# Fitting a nanobody to a helical LYR protein surface

A helical surface that mixes hydrocarbon with charge poses a chemical problem: a partner must cover the nonpolar groups without stranding polar ones away from water. Here the target is the Complex 1 LYR protein domain-containing protein from Galdieria, possibly a single domain of it, and the binder is a 125-residue nanobody. All structures and outcomes below are computed, and none is measured experimentally.

Target sequence: MSVISSPGLRTFIRKSQVRQQYREFLRLVKLAPSSFRQELRDCIRSEFQKHSLETRDDHIAFLLAEGRKRLLDLEKYLKLTR

Starting nanobody: QVQLVESGGGSVQAGGSLRLSCAASGSTSSIENYGWFRQAPGKEREGVAALLKVVNFKYYANSVKGRFTVSLDNAKNTVYLQMNSLKPEDTALYYCAASTRPRLGLLLPSEYDYWGQGTQVTVSA

The predicted pose of the binder on its target:
């Protein structure tokens, strides 16, 4: 699969992708009832912090893919409940 | 469809700890959220903790925040309720519940489709 030409560039790209995914999750929080919106935000922050020290590119790629799937599932969940 | 069996209840002195387990079987991949509920004699069943499986979101009643922790072992399809710093007012019959449809009333009993038989927790002063 795709090869990144240098470790520094790959690290920068991965950090940017993680930040973007974090922001996408936070946008979904707005769909949640106000009664647990803060708790959901805290949960999302905690999940991203768990992996904040991960440095292996293949692990970060795996986590981003898993996060993308969960993002879509969470969006469906929140929209179905209104 | 889904069967839930609680275990781990018992008697403990105030300040003690207990860990409840809820083994899920049947169509467990269809479960969207788990809940822990309790009912003391003469009181209505109340939500204690909930877990939203899709993002491992954990939500707690204010009366148990900081003392209770819900968790899921997905490989064993088992939900746990770790109860620390127990108080006499935690004395109740504890139930595990599951919903196979997305729900946002996470601590509302009416939002859950499947229920266990309950396990008794007694906390003496």
């Amino acid at each position: 699969m795709s090869v990144i030409s240098s470790p520094g560039l790959r690290t920068f790209i991965r950090k940017s992708q993680v930040r973007q995914q974090y922001r996408e999750f936070l946008r979904l929080v707005k769909l949640a009832p106000s009664s647990f919106r803060q708790e959901l935000r805290d949960c999302i922050r905690s999940e991203f912090q768990k992996h904040s020290l991960e440095t292996r590119d293949d692990h970060i790629a795996f986590l981003l893919a898993e996060g993308r799937k969960r993002l879509l599932d969470l969006e469906k969940y929140l929209k179905l409940t209104r | 469809q889904v069967q839930l069996v609680e275990s781990g209840g018992g008697s403990v002195q105030a300040g003690g700890s207990l860990r409840l387990s809820c083994a899920a079987s049947g169509s467990t991949s269809s479960i969207e959220n788990y809940g822990w509920f309790r009912q003391a004699p003469g009181k209505e069943r109340e939500g204690v903790a909930a877990l939203l499986k899709v993002v491992n979101f954990k939500y707690y009643a204010n009366s148990v925040k900081g003392r209770f922790t819900v968790s899921l072992d997905n490989a064993k399809n088992t939900v746990y309720l770790q109860m620390n710093s127990l108080k006499p007012e935690d004395t109740a019959l504890y139930y595990c519940a599951a919903s196979t449809r997305p729900r946002l009333g996470l601590l509302l009993p009416s939002e859950y489709d499947y229920w266990g038989q309950g396990t008794q927790v007694t906390v003496s002063a």

Numbering runs sequentially along each chain, without an antibody scheme, and CDR1, CDR2 and CDR3 are the nanobody's recognition loops. Each candidate is an edited copy of the baseline, the best design so far. The first baseline is the starting nanobody, which cannot be placed reliably on the target.

## 1. Val54→Thr

The Val54→Thr variant's affinity is estimated to be lower than the baseline's. This CDR2 edit exchanges a methyl group for a hydroxyl, keeping the shape while adding polarity. Neither version settles into a reliable position, so contacts cannot explain the decline. Valine stays.

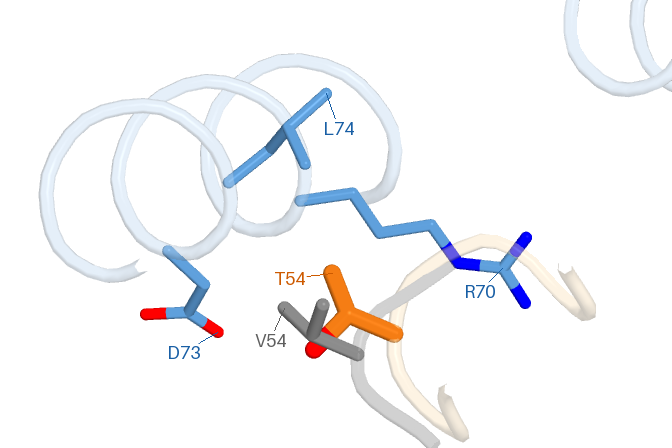
Val54→Thr near target Arg70, Asp73 and Leu74, with the old side chain gray, the new one orange and target residues blue. In every panel, a dashed line is a polar contact in that particular model; the text follows the consensus of the predictions, so the two can differ.

## 2. Leu104→Trp

Leu104→Trp probably makes a far better binder. A defined complex now appears, in which this CDR3 tryptophan lies against target Ala32, Pro33, Phe36, Tyr77, Leu78 and Thr81 and forms a hydrogen bond to Thr81. Indole offers a broad nonpolar face and an NH donor, so it plausibly anchors the loop where the smaller leucine cannot. This candidate becomes the baseline.

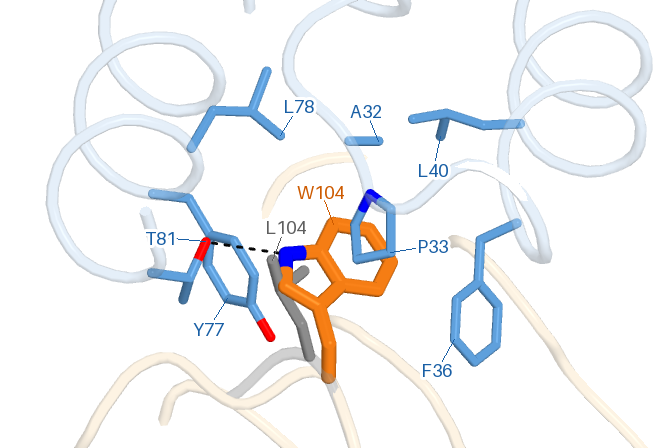
Leu104→Trp among target Ala32, Pro33, Phe36, Leu40, Tyr77, Leu78 and Thr81.

## 3. Asn33→Ile/Arg103→Thr

Bearing Asn33→Ile/Arg103→Thr, the nanobody is predicted to bind more strongly. In CDR1, Asn33 rests on target Tyr77 and hydrogen-bonds to it, whereas isoleucine only grazes it. In CDR3, position 103 keeps its backbone hydrogen bond to the same tyrosine. The contacts do not account for the gain, although they suggest that the asparagine's bond is dispensable. Both edits are carried forward.

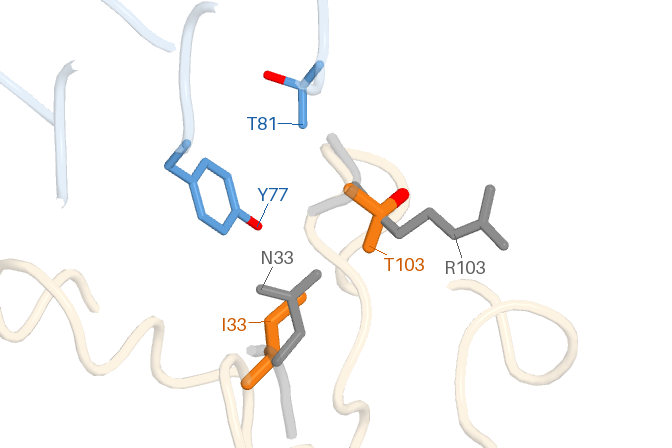
Arg103→Thr and Asn33→Ile with target Tyr77 and Thr81.

## 4. Glu32→Leu/Leu106→Phe

The edits are Glu32→Leu/Leu106→Phe, and the computed outcome is an improvement. Position 32 in CDR1 still meets target Tyr77, now with hydrocarbon in place of an acidic side chain. Position 106 in CDR3 still meets target Phe36, now ring against ring. Binder Val54 and Val55 also gain contact with target Arg70 and Cys43, respectively. Better nonpolar matching is a reasonable explanation, though neither edit can be credited alone. Both join the baseline.

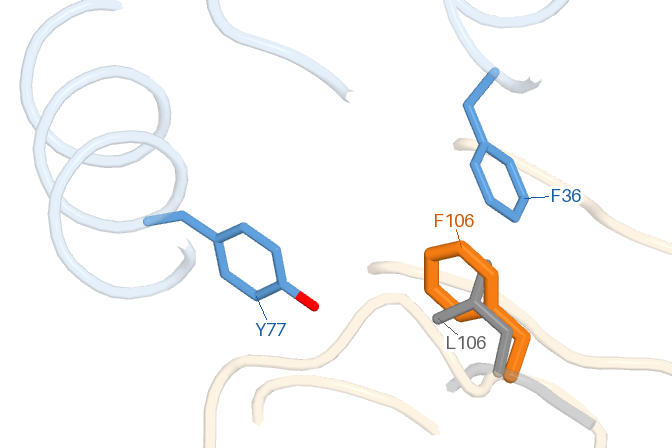
Leu106→Phe with target Phe36 and Tyr77.

## 5. Tyr59→Leu/Pro102→Gly

For Tyr59→Leu/Pro102→Gly, estimated affinity falls below the baseline's. In CDR2, leucine keeps the tyrosine's contact with target Phe36 but misses Glu39. In CDR3, proline sits against target Tyr77 and Leu80, while glycine merely brushes these and Thr81. Binder Lys53 gains a backbone hydrogen bond to target Arg70, but binder Val55 leaves target Cys43. Reduced packing and a looser loop may both contribute. Neither edit is kept.

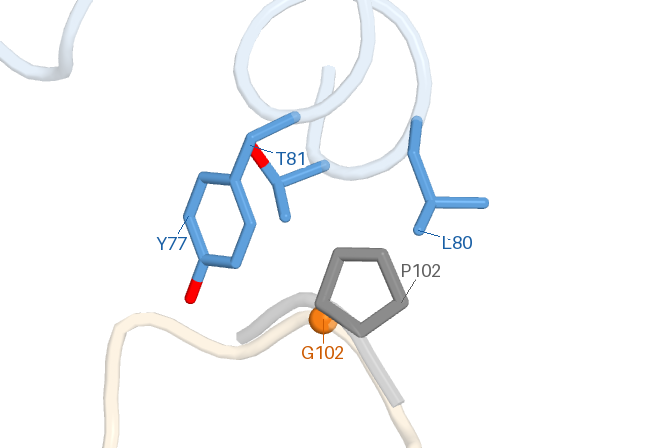
Pro102→Gly beside target Tyr77, Leu80 and Thr81.

## 6. Val54→Tyr/Thr103→Phe

Val54→Tyr/Thr103→Phe is likely to be a far worse binder, and the complex loses its defined arrangement. In the baseline, Val54 nestles against target Arg70, Asp73 and Leu74, with a backbone hydrogen bond to Arg70, while the backbone of Thr103 bonds to target Tyr77. A bulky ring at either position could disturb such close approaches, but the pair does not reveal which matters. The baseline stands.

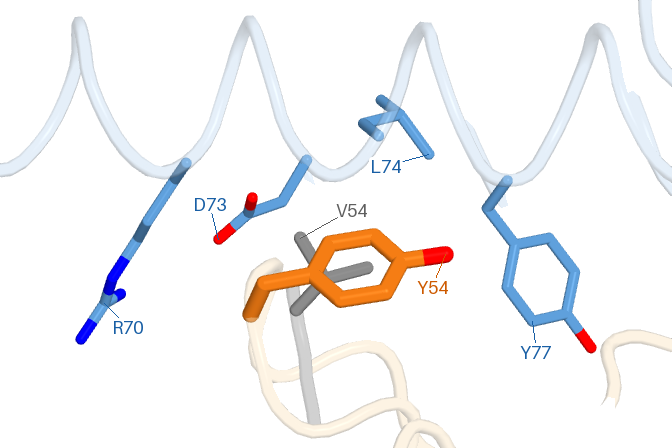
Val54→Tyr with target Arg70, Asp73, Leu74 and Tyr77.

## 7. Gly105→Asp/Leu108→Arg

With Gly105→Asp/Leu108→Arg, the nanobody is expected to hold the target more strongly. Neither CDR3 position touches the target consistently, before or after, and binder Tyr59 loses contact with target Glu39. The contacts therefore leave the gain unexplained. Charged side chains may suit positions facing water, or may influence the loop's shape, but both ideas are conjecture. This candidate becomes the baseline.

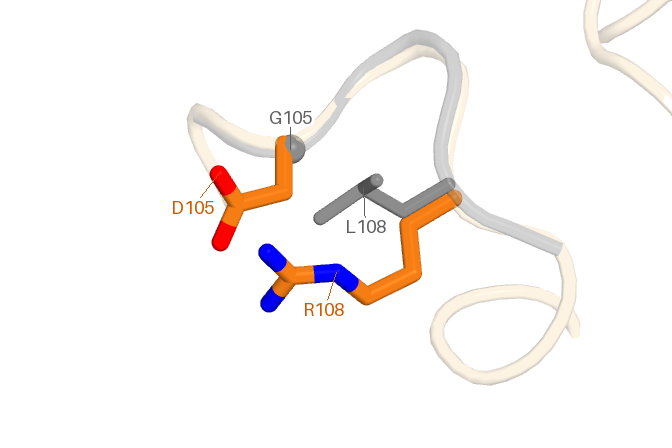
Gly105→Asp and Leu108→Arg, with no target residue close enough to be drawn.

## 8. Leu52→Met/Phe57→Ile

Two CDR2 edits, Leu52→Met/Phe57→Ile, bring a predicted decline in binding. Methionine preserves the contact with target Tyr77. Phe57 spans target Phe36, Glu39, Leu40 and Cys43, and isoleucine reaches all but Phe36. Binder Val55 shifts from target Cys43 to Leu40, binder Pro102 picks up target Thr81, and binder Asn56 loses its hydrogen bond to target Glu47. A shifted CDR2 may underlie the decline, with either edit responsible. Both are discarded.

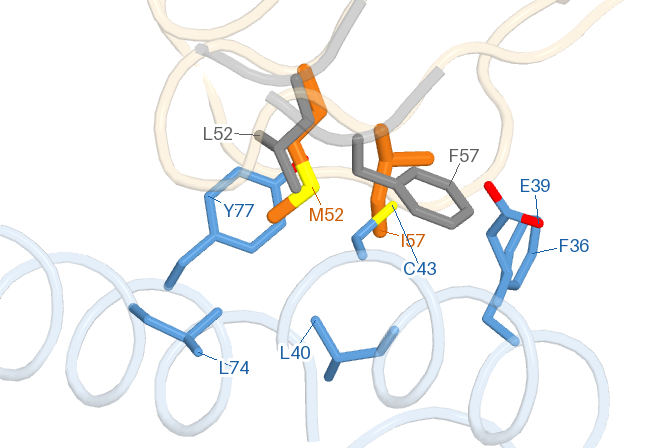
Phe57→Ile and Leu52→Met with target Phe36, Glu39, Leu40, Cys43, Leu74 and Tyr77.

## 9. Leu52→Asn/Pro102→Ile

The affinity of Leu52→Asn/Pro102→Ile is estimated to be far below the baseline's, and no dependable placement remains. Both original residues lie against target Tyr77, with the proline also reaching Leu80. Asparagine brings a polar amide to a nonpolar contact, while isoleucine removes proline's restraint on the backbone. Either could undermine the packing around the tyrosine. The baseline is retained.

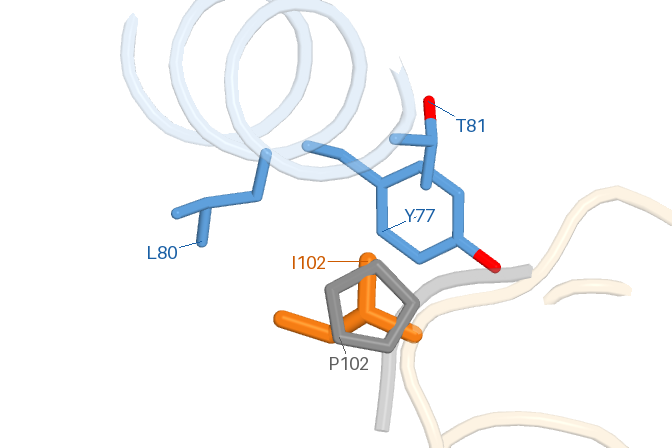
Pro102→Ile beside target Tyr77, Leu80 and Thr81.

## 10. Val54→Gln/Trp104→Val

Val54→Gln/Trp104→Val probably binds far worse, and again the nanobody cannot be positioned with confidence. Valine has neither the indole's reach from target Pro33 to Leu78 nor its ability to hydrogen-bond to Thr81. Candidate 2 suggests that losing tryptophan could be enough, although the longer, polar glutamine may also disrupt the fit against target Leu74. Neither edit is adopted.

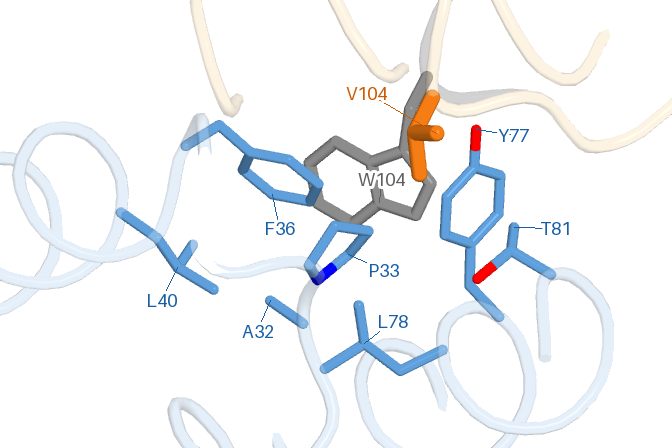
Trp104→Val among target Ala32, Pro33, Phe36, Leu40, Tyr77, Leu78 and Thr81.

## 11. Phe57→Leu

Carrying Phe57→Leu, the nanobody is modelled as binding with about the same strength. Leucine keeps target Glu39, Leu40 and Cys43 but gives up Phe36, while binder Val55 gains contact with target Leu40. An aromatic ring thus seems unnecessary here, and the lost Phe36 contact alone is unlikely to explain candidate 8. With no clear gain, phenylalanine stays.

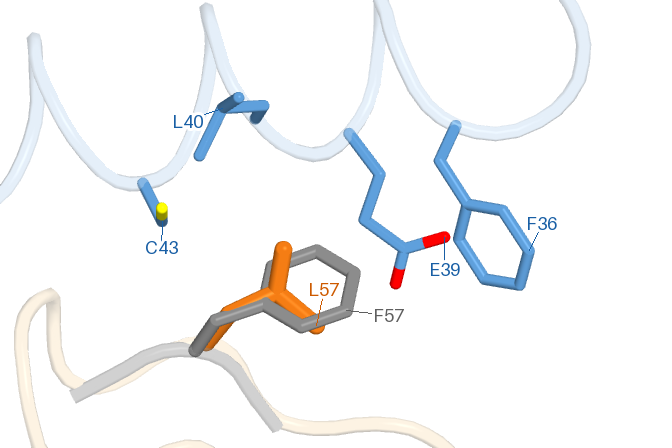
Phe57→Leu against target Phe36, Glu39, Leu40 and Cys43.

## 12. Thr103→Gly

The single edit Thr103→Gly produces a decline in computed binding. The backbone hydrogen bond to target Tyr77 survives, so the visible differences lie in CDR2: binder Val54 and Val55 lose target Arg70 and Cys43, respectively, while binder Tyr59 regains target Glu39. Glycine may loosen CDR3 enough to alter how the whole nanobody sits. Threonine is kept.

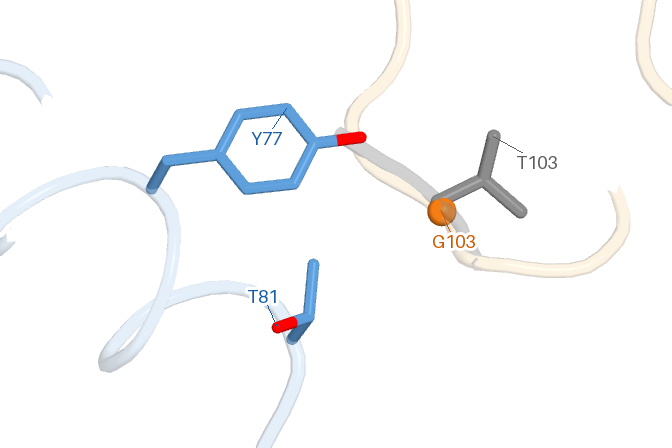
Thr103→Gly near target Tyr77 and Thr81.

## 13. Asn56→Leu/Phe57→Ile

Estimated affinity for Asn56→Leu/Phe57→Ile is much lower than the baseline's. In CDR2, Asn56 touches and hydrogen-bonds to target Glu47, whereas leucine cannot bond and only skims Cys43, Glu47 and Arg70. Isoleucine again misses target Phe36. The binder's Val54 and Val55 lose target Arg70 and Cys43, despite new contacts of Val55 with target Leu40 and of binder Pro102 with target Thr81. Depriving the carboxylate of its partner probably contributes, though the edits are not separated. Both are set aside.

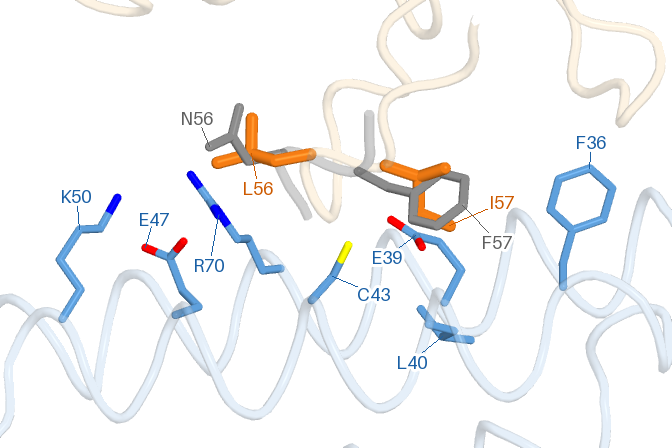
Phe57→Ile and Asn56→Leu with target Phe36, Glu39, Leu40, Cys43, Glu47, Lys50 and Arg70.

## 14. Leu52→Ile/Val54→Ser

Leu52→Ile/Val54→Ser is predicted to be a far worse binder. Isoleucine still meets target Tyr77, and binder Pro102 gains target Thr81. Serine stays against target Asp73 and Leu74 but loses both the packing on Arg70 and the backbone hydrogen bond to it. A small polar residue may fill this spot poorly, although altered branching at position 52 could also matter. The baseline is unchanged.

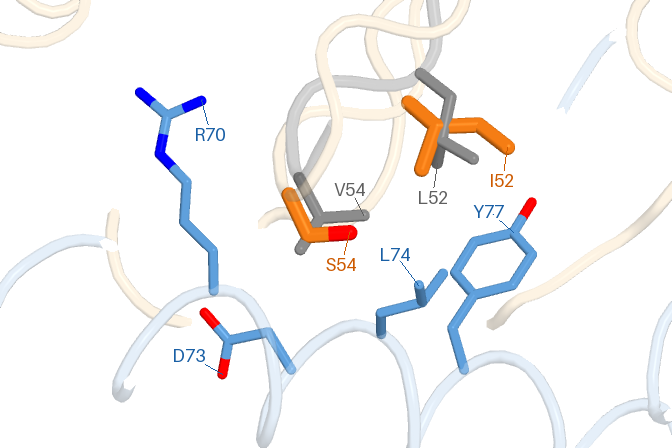
Val54→Ser and Leu52→Ile with target Arg70, Asp73, Leu74 and Tyr77.

## 15. Asn56→Trp

Bearing Asn56→Trp, the nanobody is expected to bind less strongly. Tryptophan lies against target Glu47 and Arg70, but the hydrogen bond to Glu47 disappears. Binder Tyr59, Pro102 and Trp104 gain contact with target Glu39, Thr81 and Leu40, respectively, while binder Val55 loses target Cys43. Added contact apparently fails to replace a well-placed polar interaction, a reading that also fits the leucine variant. Asparagine remains.

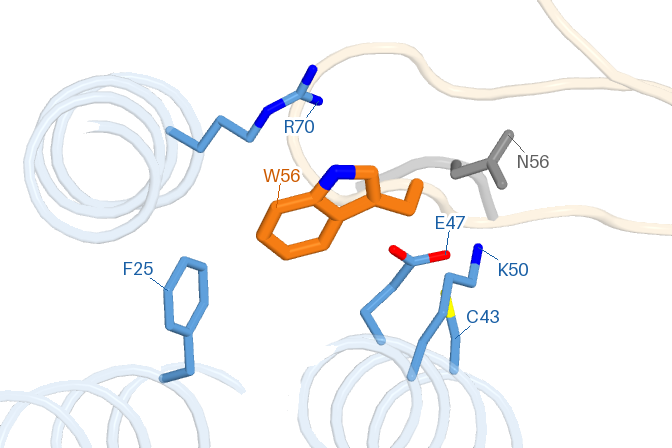
Asn56→Trp among target Phe25, Cys43, Glu47, Lys50 and Arg70.

## 16. Leu32→Phe/Val54→Gly

The edits Leu32→Phe/Val54→Gly lead to a large predicted decline. Phenylalanine keeps the contact with target Tyr77, which binder Ile33 now joins, and binder Pro102 gains target Thr81. Glycine, however, loses target Leu74 and the backbone hydrogen bond, making only glancing contact with Arg70 and Asp73. The missing valine is the likelier cause, though this pair cannot establish it. Neither edit is kept.

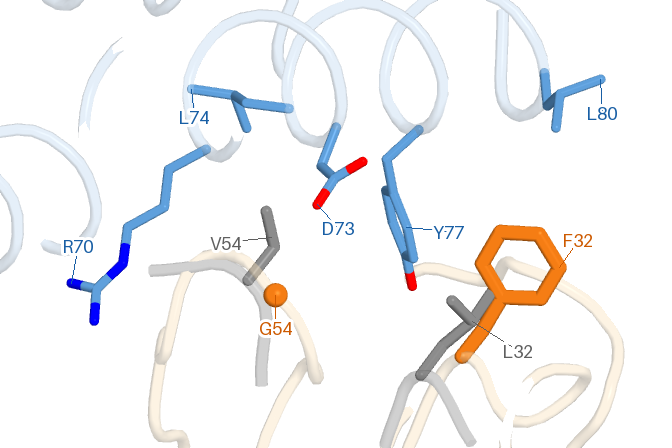
Val54→Gly and Leu32→Phe with target Arg70, Asp73, Leu74, Tyr77 and Leu80.

## The resulting design

The best design is candidate 7, which carries Glu32→Leu/Asn33→Ile/Arg103→Thr/Leu104→Trp/Gly105→Asp/Leu106→Phe/Leu108→Arg. It has a confidently modelled interface and is predicted to bind far better than the starting nanobody.

Final sequence: QVQLVESGGGSVQAGGSLRLSCAASGSTSSILIYGWFRQAPGKEREGVAALLKVVNFKYYANSVKGRFTVSLDNAKNTVYLQMNSLKPEDTALYYCAASTRPTWDFLRPSEYDYWGQGTQVTVSA

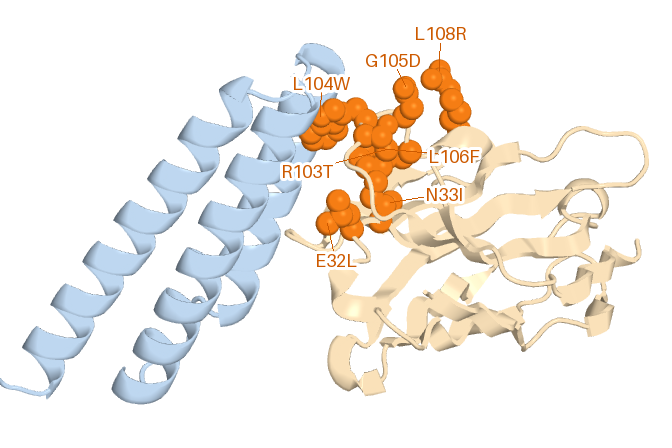
The final complex, with the target pale blue, the binder pale orange and the side chains that differ from the start as orange spheres.

## What this target wants from a binder

The predictions favor a large aromatic anchor in CDR3. Binder Trp104 covers the patch around target Phe36, Tyr77 and Leu78 and hydrogen-bonds to Thr81, and it is the only edit shown to help on its own. Around it, they favor nonpolar cover for the target's rings: binder Leu32, Leu52 and Pro102 on Tyr77, and binder Tyr59 and Phe106 on Phe36. Binder Thr103 adds a backbone hydrogen bond to target Tyr77.

In CDR2, the predictions favor compact hydrocarbon at Val54 and Val55, facing target Leu74 and its neighbors. Every candidate that replaces Val54 fares worse, although only threonine is tried alone, before a reliable complex exists. Binder position 56 appears to need a small hydrogen-bond donor such as asparagine for target Glu47, while position 57 accepts phenylalanine or leucine over target Leu40 and Cys43. Charged residues are accommodated at binder positions 105 and 108, away from the contact surface.

The predictions argue against shrinking Trp104, placing glycine at position 103, or trading Asn56 for a hydrophobic residue. With less certainty, because the edits come in pairs, they also discourage replacing Leu52 or Pro102. Additional contacts help little when they cost a specific, well-matched interaction.